# Design review: an antibody Fv against a Geodermatophilaceae antibiotic biosynthesis monooxygenase

The target is an antibiotic biosynthesis monooxygenase from Geodermatophilaceae; the sequence used may be one domain of it.

Target sequence: PTATPTATPTATPTATPTAAAEPVTVTAARVVRPERRGAFERWAEEILAVAAAFPGNLGATLLHPGEGSSEYHLVYRFADEASLAAWEASPQRRSALEQLRGMVDEERFVRVAGLDSFSPVRRSRARAGG

Starting design, heavy chain (HC) and light chain (LC), each numbered sequentially: VH: DVQLQESGPSLVKPSQTLSLTCSVTGDIVALGEWSWIRKFPGNRLEYMGYVRAEAEIYYNPSLKSRISITRDTSKNQYYLDLNSVTTEDTATYYCANDPLRYWGQGTLVTVSA VL: DIVLTQSPATLSVTPGNSVSLSCRASQSVDMVLHWYQQKSHESPRLLIKYAFKRDSGIPSRFRGRGRGTRFRLSINSVETEDFGMYFCQQSVEKPKTFGGGTKLEIK

A model of the two together, with the target as the first chain:
Amino acid sequence: PTATPTATPTATPTATPTAAAEPVTVTAARVVRPERRGAFERWAEEILAVAAAFPGNLGATLLHPGEGSSEYHLVYRFADEASLAAWEASPQRRSALEQLRGMVDEERFVRVAGLDSFSPVRRSRARAGG
Amino acid sequence: DVQLQESGPSLVKPSQTLSLTCSVTGDIVALGEWSWIRKFPGNRLEYMGYVRAEAEIYYNPSLKSRISITRDTSKNQYYLDLNSVTTEDTATYYCANDPLRYWGQGTLVTVSA
Amino acid sequence: DIVLTQSPATLSVTPGNSVSLSCRASQSVDMVLHWYQQKSHESPRLLIKYAFKRDSGIPSRFRGRGRGTRFRLSINSVETEDFGMYFCQQSVEKPKTFGGGTKLEIK
């Protein structure tokens, strides 16, 4: 099924129960220096395997740049906000991120809640791009 | 593929400075993280430090002010200087990258009077 | 510094048998524990990253597991080319540190 990202409302009071059981997706876009693409792809394979083994991970993949782009997208899906937060605080993620120094020119992060799993796109869709 | 090769003297006298060069092919020293590691007699390995992109440097506190790691990006080389050596610095010295996936062959340096 | 203690110091095995090597950390390294092999007169060779992830080209007979402070490297059906030293290494905090090694030798 095709899923539409949903912005999670920010709860103002911290004492209120949250929708912590809803799946959360994070996308990390990274513009990779051309000379470091091989190293970046090896790095991505490793961190995605580590993320996929992390409690609460529901999926992790790398989207490669389209023609004329150097922008990669790492897409992670977690069972809830708590498991995502645990991943983001994890020593293995921190250790992996230290290796990125010198590989990327810029990065952007987007977090959404309530996203269902992506279905394979029918083969006529536009290619994954930067 | 990435290749690293250590070069320098195999014998250094106590109190002198040990100076080694790592020559790199297949990758760019200006980018990435470039490390020095040594292996003592008896198989104990010690991580010494690195230089990486943006000229960031890290030194193992056990080596403190004795160690210097520098680079020359025009020659695609990086260097280890270890000051005031003693016989306890006798070891095989390795350069490494990614960060510890590609290793040079290692060079044995003996510190002896 | 995080101390990594490997046991046994020496492990004698007949080719074809399976073995398990231990690495214990003085404090949690979570899964940021890597394994290297070093044969005589060779450089260290990365085997396993992040406790379980085999590096490219490493035979499937090598398997890693563990989390926190206790880790194991298993070698199913040891081959003659597997004899040598094995080291664990943590990267959870600086300085990176190595275990003292386990020598795998022919029985």

The structures and the effects described here all come from a structure prediction model's view of the interface, and no experiment has confirmed any of them.

## HC Gly32 to Ala with HC Arg52 to Asp

This variant changes two heavy-chain residues, Gly32 in CDR1 and Arg52 in CDR2. It is a better predicted binder than the starting design and becomes the working design. Arg52 pairs with target Glu98 but also sits near target Arg101, a positive charge facing a positive charge. Asp52 gives up Glu98 and forms a salt bridge with Arg101 instead. Position 32 makes only slight contact with the target before and after. HC Glu56 loses its own salt bridge to Arg101, while the backbone of HC Leu31 gains a hydrogen bond to target Arg36. Replacing repulsion with attraction at Arg101 probably helps, though the two changes are not separated.

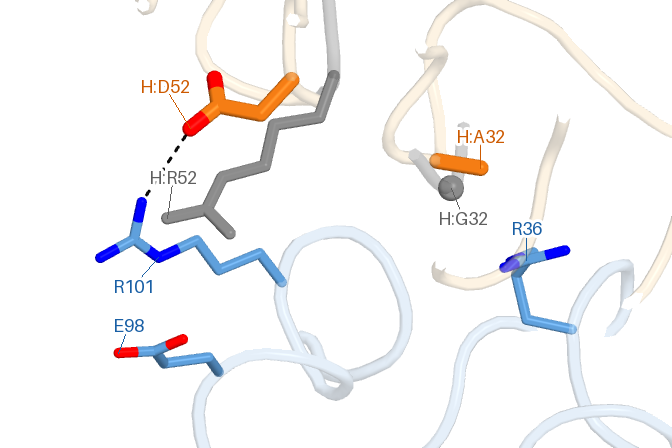
HC Arg52 to Asp and HC Gly32 to Ala near target Arg36, Glu98 and Arg101, with the old side chains gray, the new ones orange and the target residues blue. Only one of the repeated predictions is pictured each time, with dashes for its possible hydrogen bonds; only those that persist from model to model count as bonds in the text.

## HC Ala53 to Gln with LC Val92 to Trp

Here a small CDR2 residue of the heavy chain and a mid-sized CDR3 residue of the light chain both become larger. The variant ranks far lower than the working design, which stands. Ala53 lies lightly against target Arg101 and Gly102, and Val92 just reaches target Pro91. With both changes in place, the model no longer settles on a reliable placement, so no new contacts can be read. Added bulk at one or both sites may be hard to fit, but the pair cannot show which change does the harm.

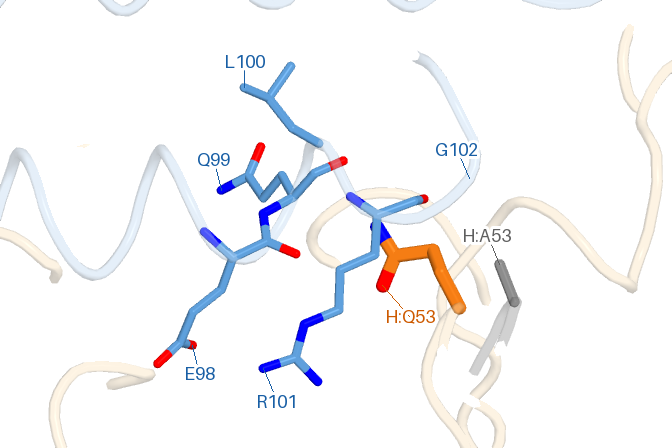
HC Ala53 to Gln, laid onto the earlier design's pose, near target Glu98, Gln99, Leu100, Arg101 and Gly102.

## HC Arg101 to Gly with LC Asp30 to Arg

One change removes a charged side chain from heavy-chain CDR3; the other reverses the charge at a light-chain CDR1 position. By the model, this variant is much less likely to bind, and it is not carried forward. HC Arg101 holds a salt bridge to target Glu46 and lies along target Arg42 despite their matching charges. LC Asp30 rests on target Pro91. The predicted complex becomes too uncertain to show what replaces these contacts. Glycine has no side chain to pair with Glu46, a likely part of the loss, but the share owed to Arg30 is unknown.

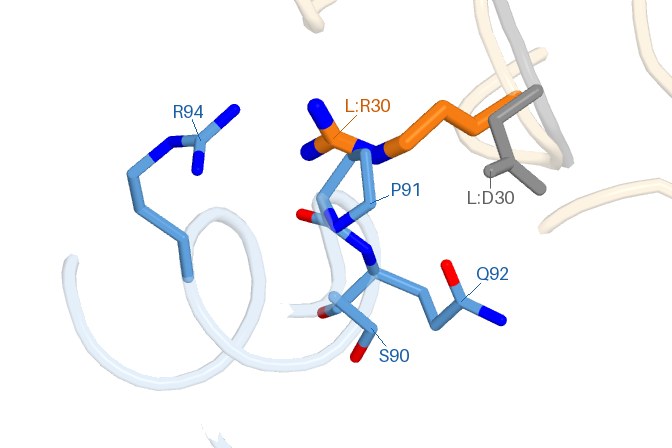
LC Asp30 to Arg, laid onto the earlier design's pose, near target Ser90, Pro91, Gln92 and Arg94.

## LC Val32 to Leu

Val32 sits in light-chain CDR1, against target Pro91, Gln92 and Ser95. Leucine, slightly larger and just as nonpolar, makes a far poorer predicted binder, so valine stays. Leu32 still touches Pro91 and Gln92 but not Ser95. Neighbors shift too: LC Lys49 loses a hydrogen bond to target Gln99, and LC Tyr50 loses its contact with Gln92. Since polarity hardly changes, the extra size is the likelier problem.

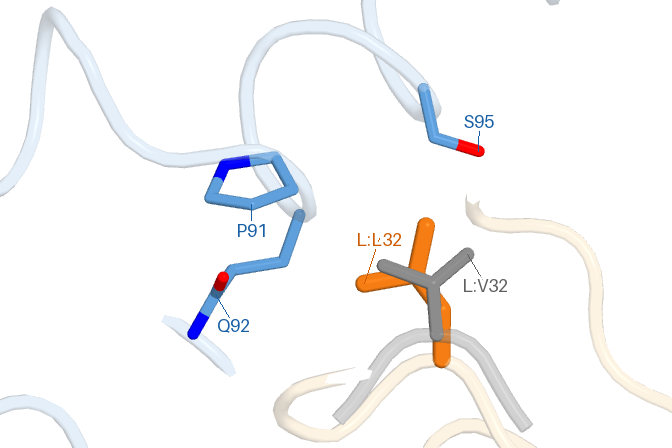
LC Val32 to Leu near target Pro91, Gln92 and Ser95.

## HC Tyr50 to Glu with LC Asp30 to Trp

This variant puts an acid at the start of heavy-chain CDR2 and a large aromatic residue in light-chain CDR1. It scores about level with the working design, which is kept. HC Tyr50 only grazes target Arg101, and Glu50 makes no lasting contact of its own. Trp30 lies on target Pro91, as Asp30 does. Elsewhere, HC Glu56 regains its salt bridge with Arg101, and LC Phe52 now touches target Ala49. These gains bring no predicted advantage, and the contacts don't say why; opposing effects of the two changes could be hidden.

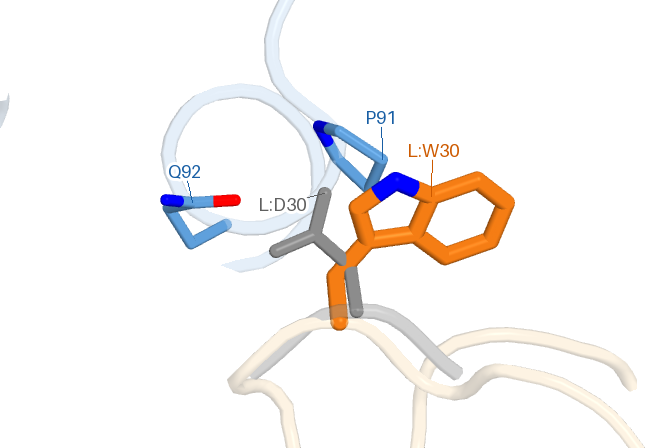
LC Asp30 to Trp near target Pro91 and Gln92.

## HC Tyr102 to Phe with LC Tyr50 to Ile

Two tyrosines lose their hydroxyl groups, one in heavy-chain CDR3 and one in light-chain CDR2, and the second also loses its ring. The result scores far below the working design and is dropped. HC Tyr102 hydrogen-bonds to target Arg42 and lies against it. LC Tyr50 covers target Val50 and Gln92 and hydrogen-bonds to target Gln99. No dependable arrangement is predicted for the variant. Neither replacement side chain can form a hydrogen bond, which may matter at either site or both.

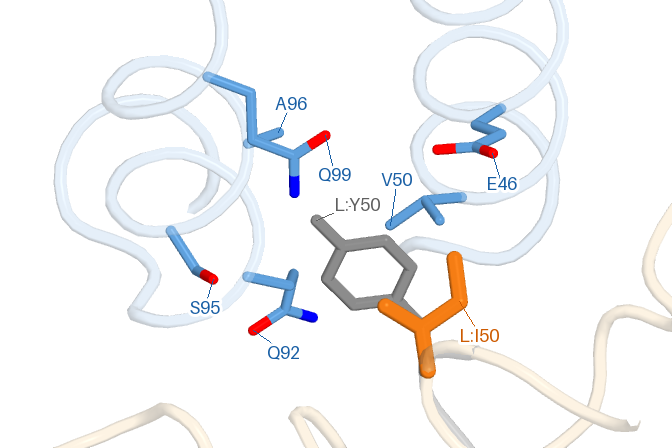
LC Tyr50 to Ile, laid onto the earlier design's pose, near target Glu46, Val50, Gln92, Ser95, Ala96 and Gln99.

## LC Phe52 to His

Phe52, in light-chain CDR2, covers two nonpolar target residues, Val50 and Ala53. With histidine there, the variant is much less likely to bind, by the model, and phenylalanine is retained. The predicted interface loses its definition, leaving no contacts to compare. Histidine is smaller and more polar than phenylalanine, so it is probably a weaker cover for this greasy patch.

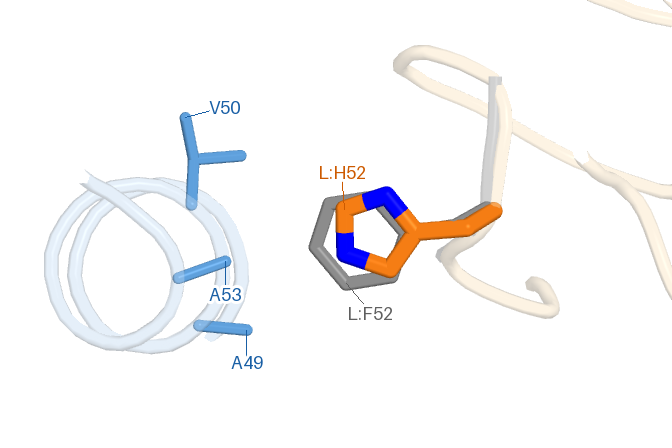
LC Phe52 to His, laid onto the earlier design's pose, near target Ala49, Val50 and Ala53.

## LC Val32 to Tyr

This change puts a large aromatic side chain with a hydroxyl group at the CDR1 position that lies on target Pro91, Gln92 and Ser95. It ranks far below the working design, and Val32 remains. The model gives no trustworthy placement from which to read new contacts. Leucine fails at this position too, so the likeliest common reason is that there is little room for anything larger than valine.

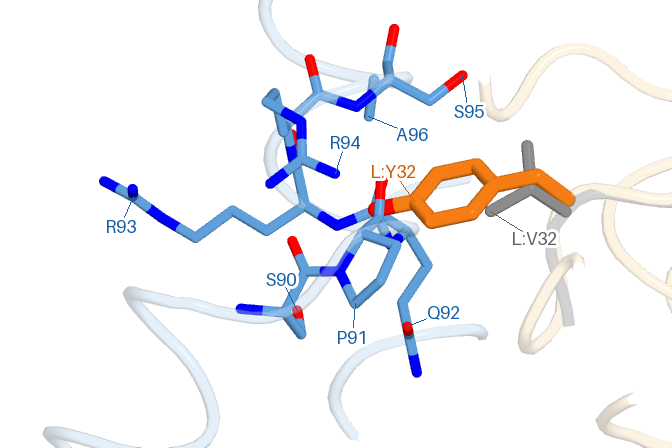
LC Val32 to Tyr, laid onto the earlier design's pose, near target Ser90, Pro91, Gln92, Arg93, Arg94, Ser95 and Ala96.

## HC Ala53 to Arg

A small residue in heavy-chain CDR2 becomes a long, positively charged one. This is a far poorer predicted binder, and the working design is unchanged. In place of Ala53's light contact with target Arg101 and Gly102, Arg53 lies on Gly102 and comes near target Arg33, which carries the same charge. LC Phe52 gains target Ala49 and LC Val92 gains target Pro91. Against that, HC Leu31 loses its backbone hydrogen bond to and its contact with target Arg36, and HC Asp98 loses its salt bridge with target Arg42. Bulk and repulsion together probably disturb this edge of the interface.

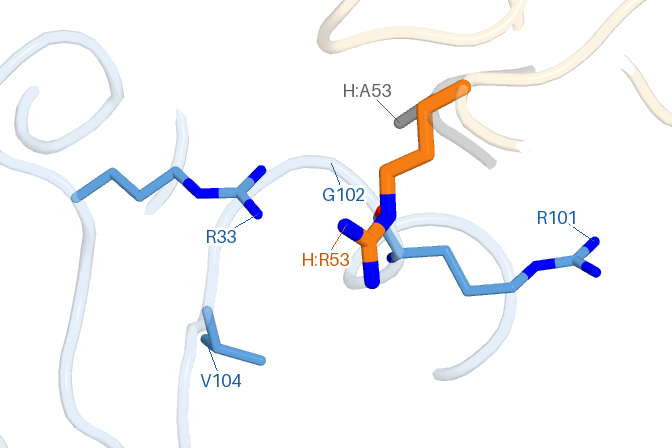
HC Ala53 to Arg near target Arg33, Arg101, Gly102 and Val104.

## HC Ala53 to Val with LC Phe52 to Val

Valine replaces a smaller residue in heavy-chain CDR2 and a larger one in light-chain CDR2. The variant falls far below the working design in predicted binding and goes no further. Ala53 lies near target Arg101 and Gly102, while Phe52 covers target Val50 and Ala53. No reliable complex emerges with both valines present. Val52 is nonpolar but smaller than phenylalanine, so lost coverage is a plausible cause; HC Val53 may add to the harm, and this pair cannot divide the blame.

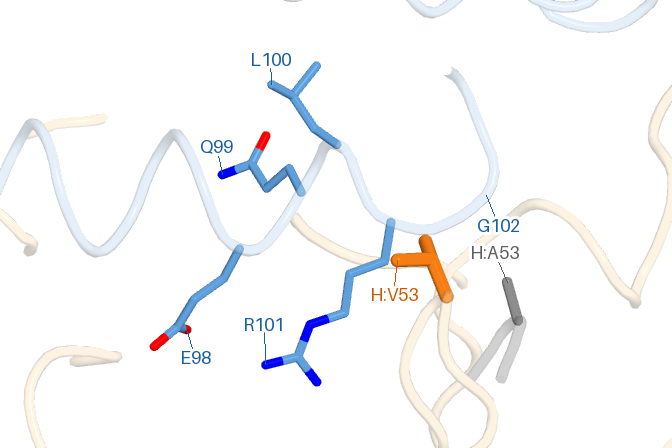
HC Ala53 to Val, laid onto the earlier design's pose, near target Glu98, Gln99, Leu100, Arg101 and Gly102.

## HC Arg101 to Ser

Serine takes the place of the heavy-chain CDR3 arginine that pairs with target Glu46 and lies along target Arg42. The variant is a poorer predicted binder, so arginine stays. Ser101 keeps no lasting contact with the target. HC Asp98 also loses its salt bridge with Arg42, and HC Tyr102 no longer lies against that residue, although LC Val92 gains target Pro91. Serine is short and uncharged, so losing the pairing with Glu46 likely costs more than easing the repulsion from Arg42 returns.

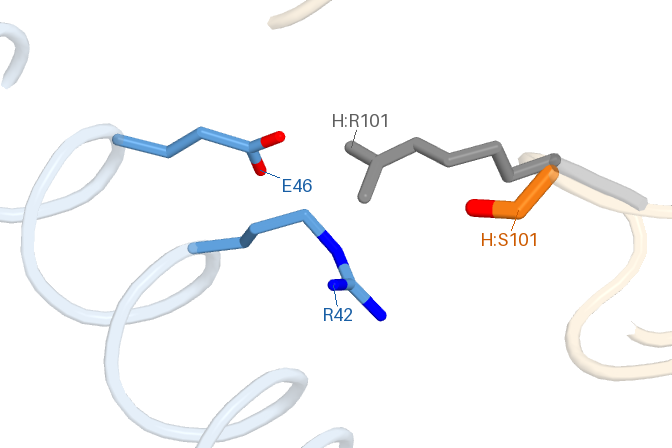
HC Arg101 to Ser near target Arg42 and Glu46.

## LC Asp30 to Phe

An aromatic residue replaces the light-chain CDR1 aspartate beside target Pro91. The model ranks the variant about even with the working design, and Asp30 is kept. Phe30 rests on Pro91 just as Asp30 does, and LC Phe52 picks up contact with target Ala49. The site seems to tolerate an aromatic side chain without rewarding it, probably because the main contact is unchanged.

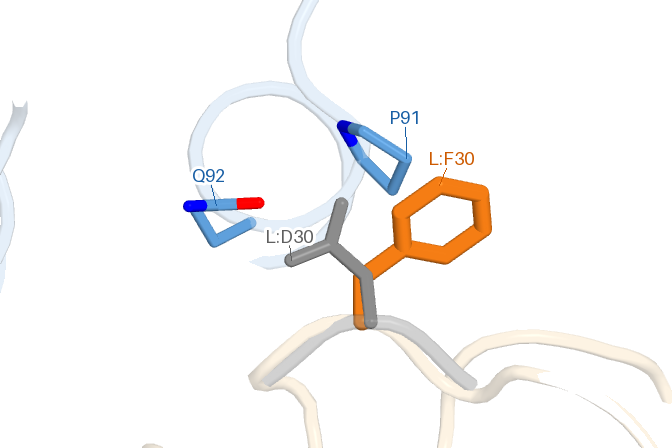
LC Asp30 to Phe near target Pro91 and Gln92.

## LC Lys53 to Leu

Lys53, in light-chain CDR2, forms a salt bridge with target Glu45 and lies over target Ala49. Replacing it with leucine gives a better predicted binder, and Leu53 joins the working design. The salt bridge disappears, but Leu53 keeps Ala49 and adds contact with target Glu46. Next to it, LC Phe52 loses contact with target Val50. The contacts alone do not clearly account for the gain; a nonpolar side chain may simply suit the surface around Ala49 better than a charged one.

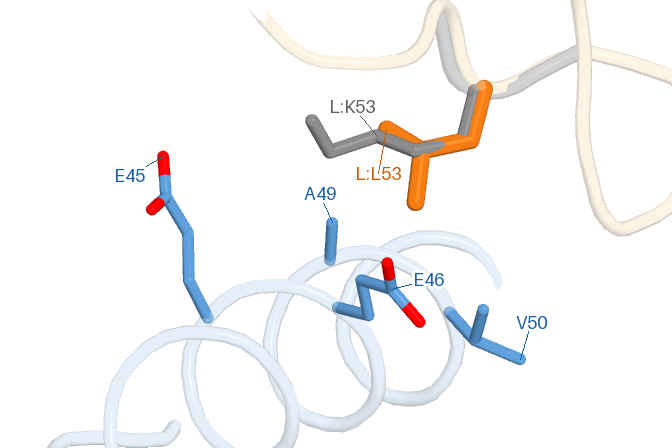
LC Lys53 to Leu near target Glu45, Glu46, Ala49 and Val50.

## HC Leu31 to Pro

Leu31, in heavy-chain CDR1, lies across target Arg33, Glu35 and Arg36, and its backbone hydrogen-bonds to Arg36. The proline variant is less likely to bind, by the model, and is set aside. Pro31 retains only slight contact with Arg36. The loss spreads along the loop: HC Asp27 gives up its salt bridge with Arg36, and HC Ile28 leaves Glu35. Proline is smaller and more rigid than leucine, which may explain both the lost coverage and the disturbed neighbors.

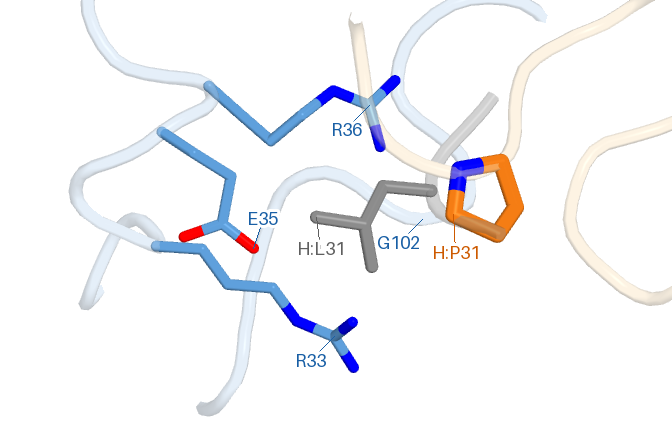
HC Leu31 to Pro near target Arg33, Glu35, Arg36 and Gly102.

## HC Ala32 to Pro with LC Lys49 to Thr

Proline enters heavy-chain CDR1, and a light-chain framework lysine becomes a short, uncharged threonine. This variant ranks far lower than the working design, which keeps both original residues. HC Ala32 only skims target Arg36, whereas LC Lys49 lies against target Glu46 and forms a salt bridge with it. The model offers no dependable view of the altered interface. Threonine cannot replace that salt bridge, a likely cost, but the proline may also do damage.

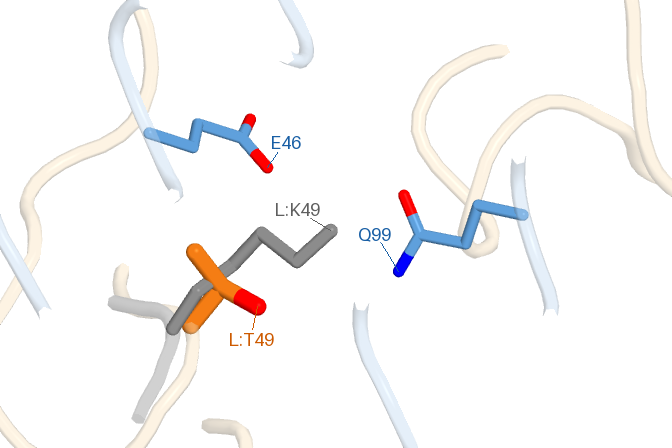
LC Lys49 to Thr, laid onto the earlier design's pose, near target Glu46 and Gln99.

## HC Leu31 to Ser with HC Tyr102 to Glu

The CDR1 leucine becomes small and polar, and the CDR3 tyrosine becomes acidic. Together they score below the working design, so neither is adopted. Ser31 keeps only faint contact with target Glu35 and Arg36. Glu102 makes no lasting contact, although the Arg42 that Tyr102 hydrogen-bonds to carries the opposite charge. Serine covers less surface than leucine, a likely contributor, but the separate effect of Glu102 stays unresolved.

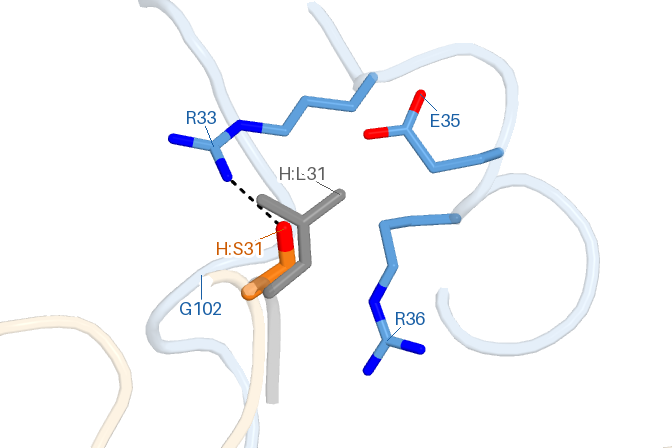
HC Leu31 to Ser near target Arg33, Glu35, Arg36 and Gly102.

## The best design

The best design is the working design with HC Ala32, HC Asp52 and LC Leu53. It ranks far above the start, and the model is confident in its predicted interface.

Final design: VH: DVQLQESGPSLVKPSQTLSLTCSVTGDIVALAEWSWIRKFPGNRLEYMGYVDAEAEIYYNPSLKSRISITRDTSKNQYYLDLNSVTTEDTATYYCANDPLRYWGQGTLVTVSA VL: DIVLTQSPATLSVTPGNSVSLSCRASQSVDMVLHWYQQKSHESPRLLIKYAFLRDSGIPSRFRGRGRGTRFRLSINSVETEDFGMYFCQQSVEKPKTFGGGTKLEIK

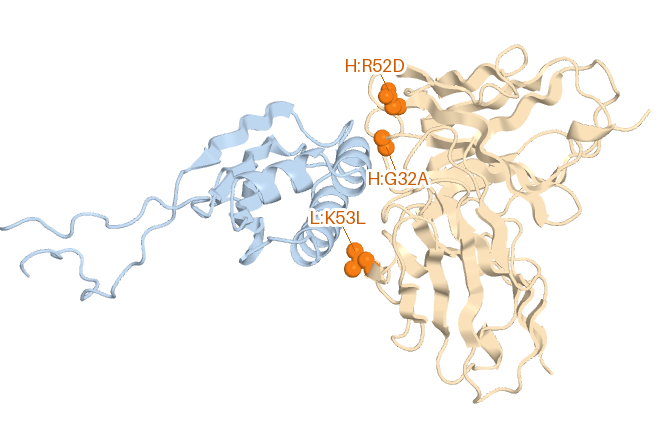
The whole final complex, with the target pale blue, the binder pale orange and the side chains that differ from the start shown as orange spheres.

## What this target wants from a binder

The predictions favor a heavy chain that answers the target's arginines with acids. In the final model, HC Asp27 pairs with target Arg36, Asp52 with Arg101 and Asp98 with Arg42. Only position 52 was varied, and its gain came together with HC Gly32 to Ala. HC Arg101 is the useful exception: it reaches target Glu46, and serine alone in its place is predicted to be worse. HC Leu31 calls for a nonpolar side chain with leucine's reach; proline alone weakens the prediction. HC Ala53 should stay small, since arginine alone is strongly unfavorable, and the paired glutamine and valine variants agree without proving it.

The light chain needs a close nonpolar fit. Val32 should not grow, as leucine and tyrosine both fare far worse. The final model lacks its contact with target Ser95, so that contact alone does not explain the preference. Phe52 is favored over the smaller histidine, and Leu53 over lysine beside target Ala49. Position 30 accepts aspartate or phenylalanine about equally, and perhaps tryptophan.

Other positions deserve more caution. HC Tyr102, LC Lys49 and LC Tyr50 make plausible polar contacts, with target Arg42, Glu46 and the backbone of Ala96 respectively, but they were changed only in pairs. The predictions favor keeping them, and avoiding extra bulk at tight sites, lost coverage of nonpolar patches and new positive charge near the target's arginines.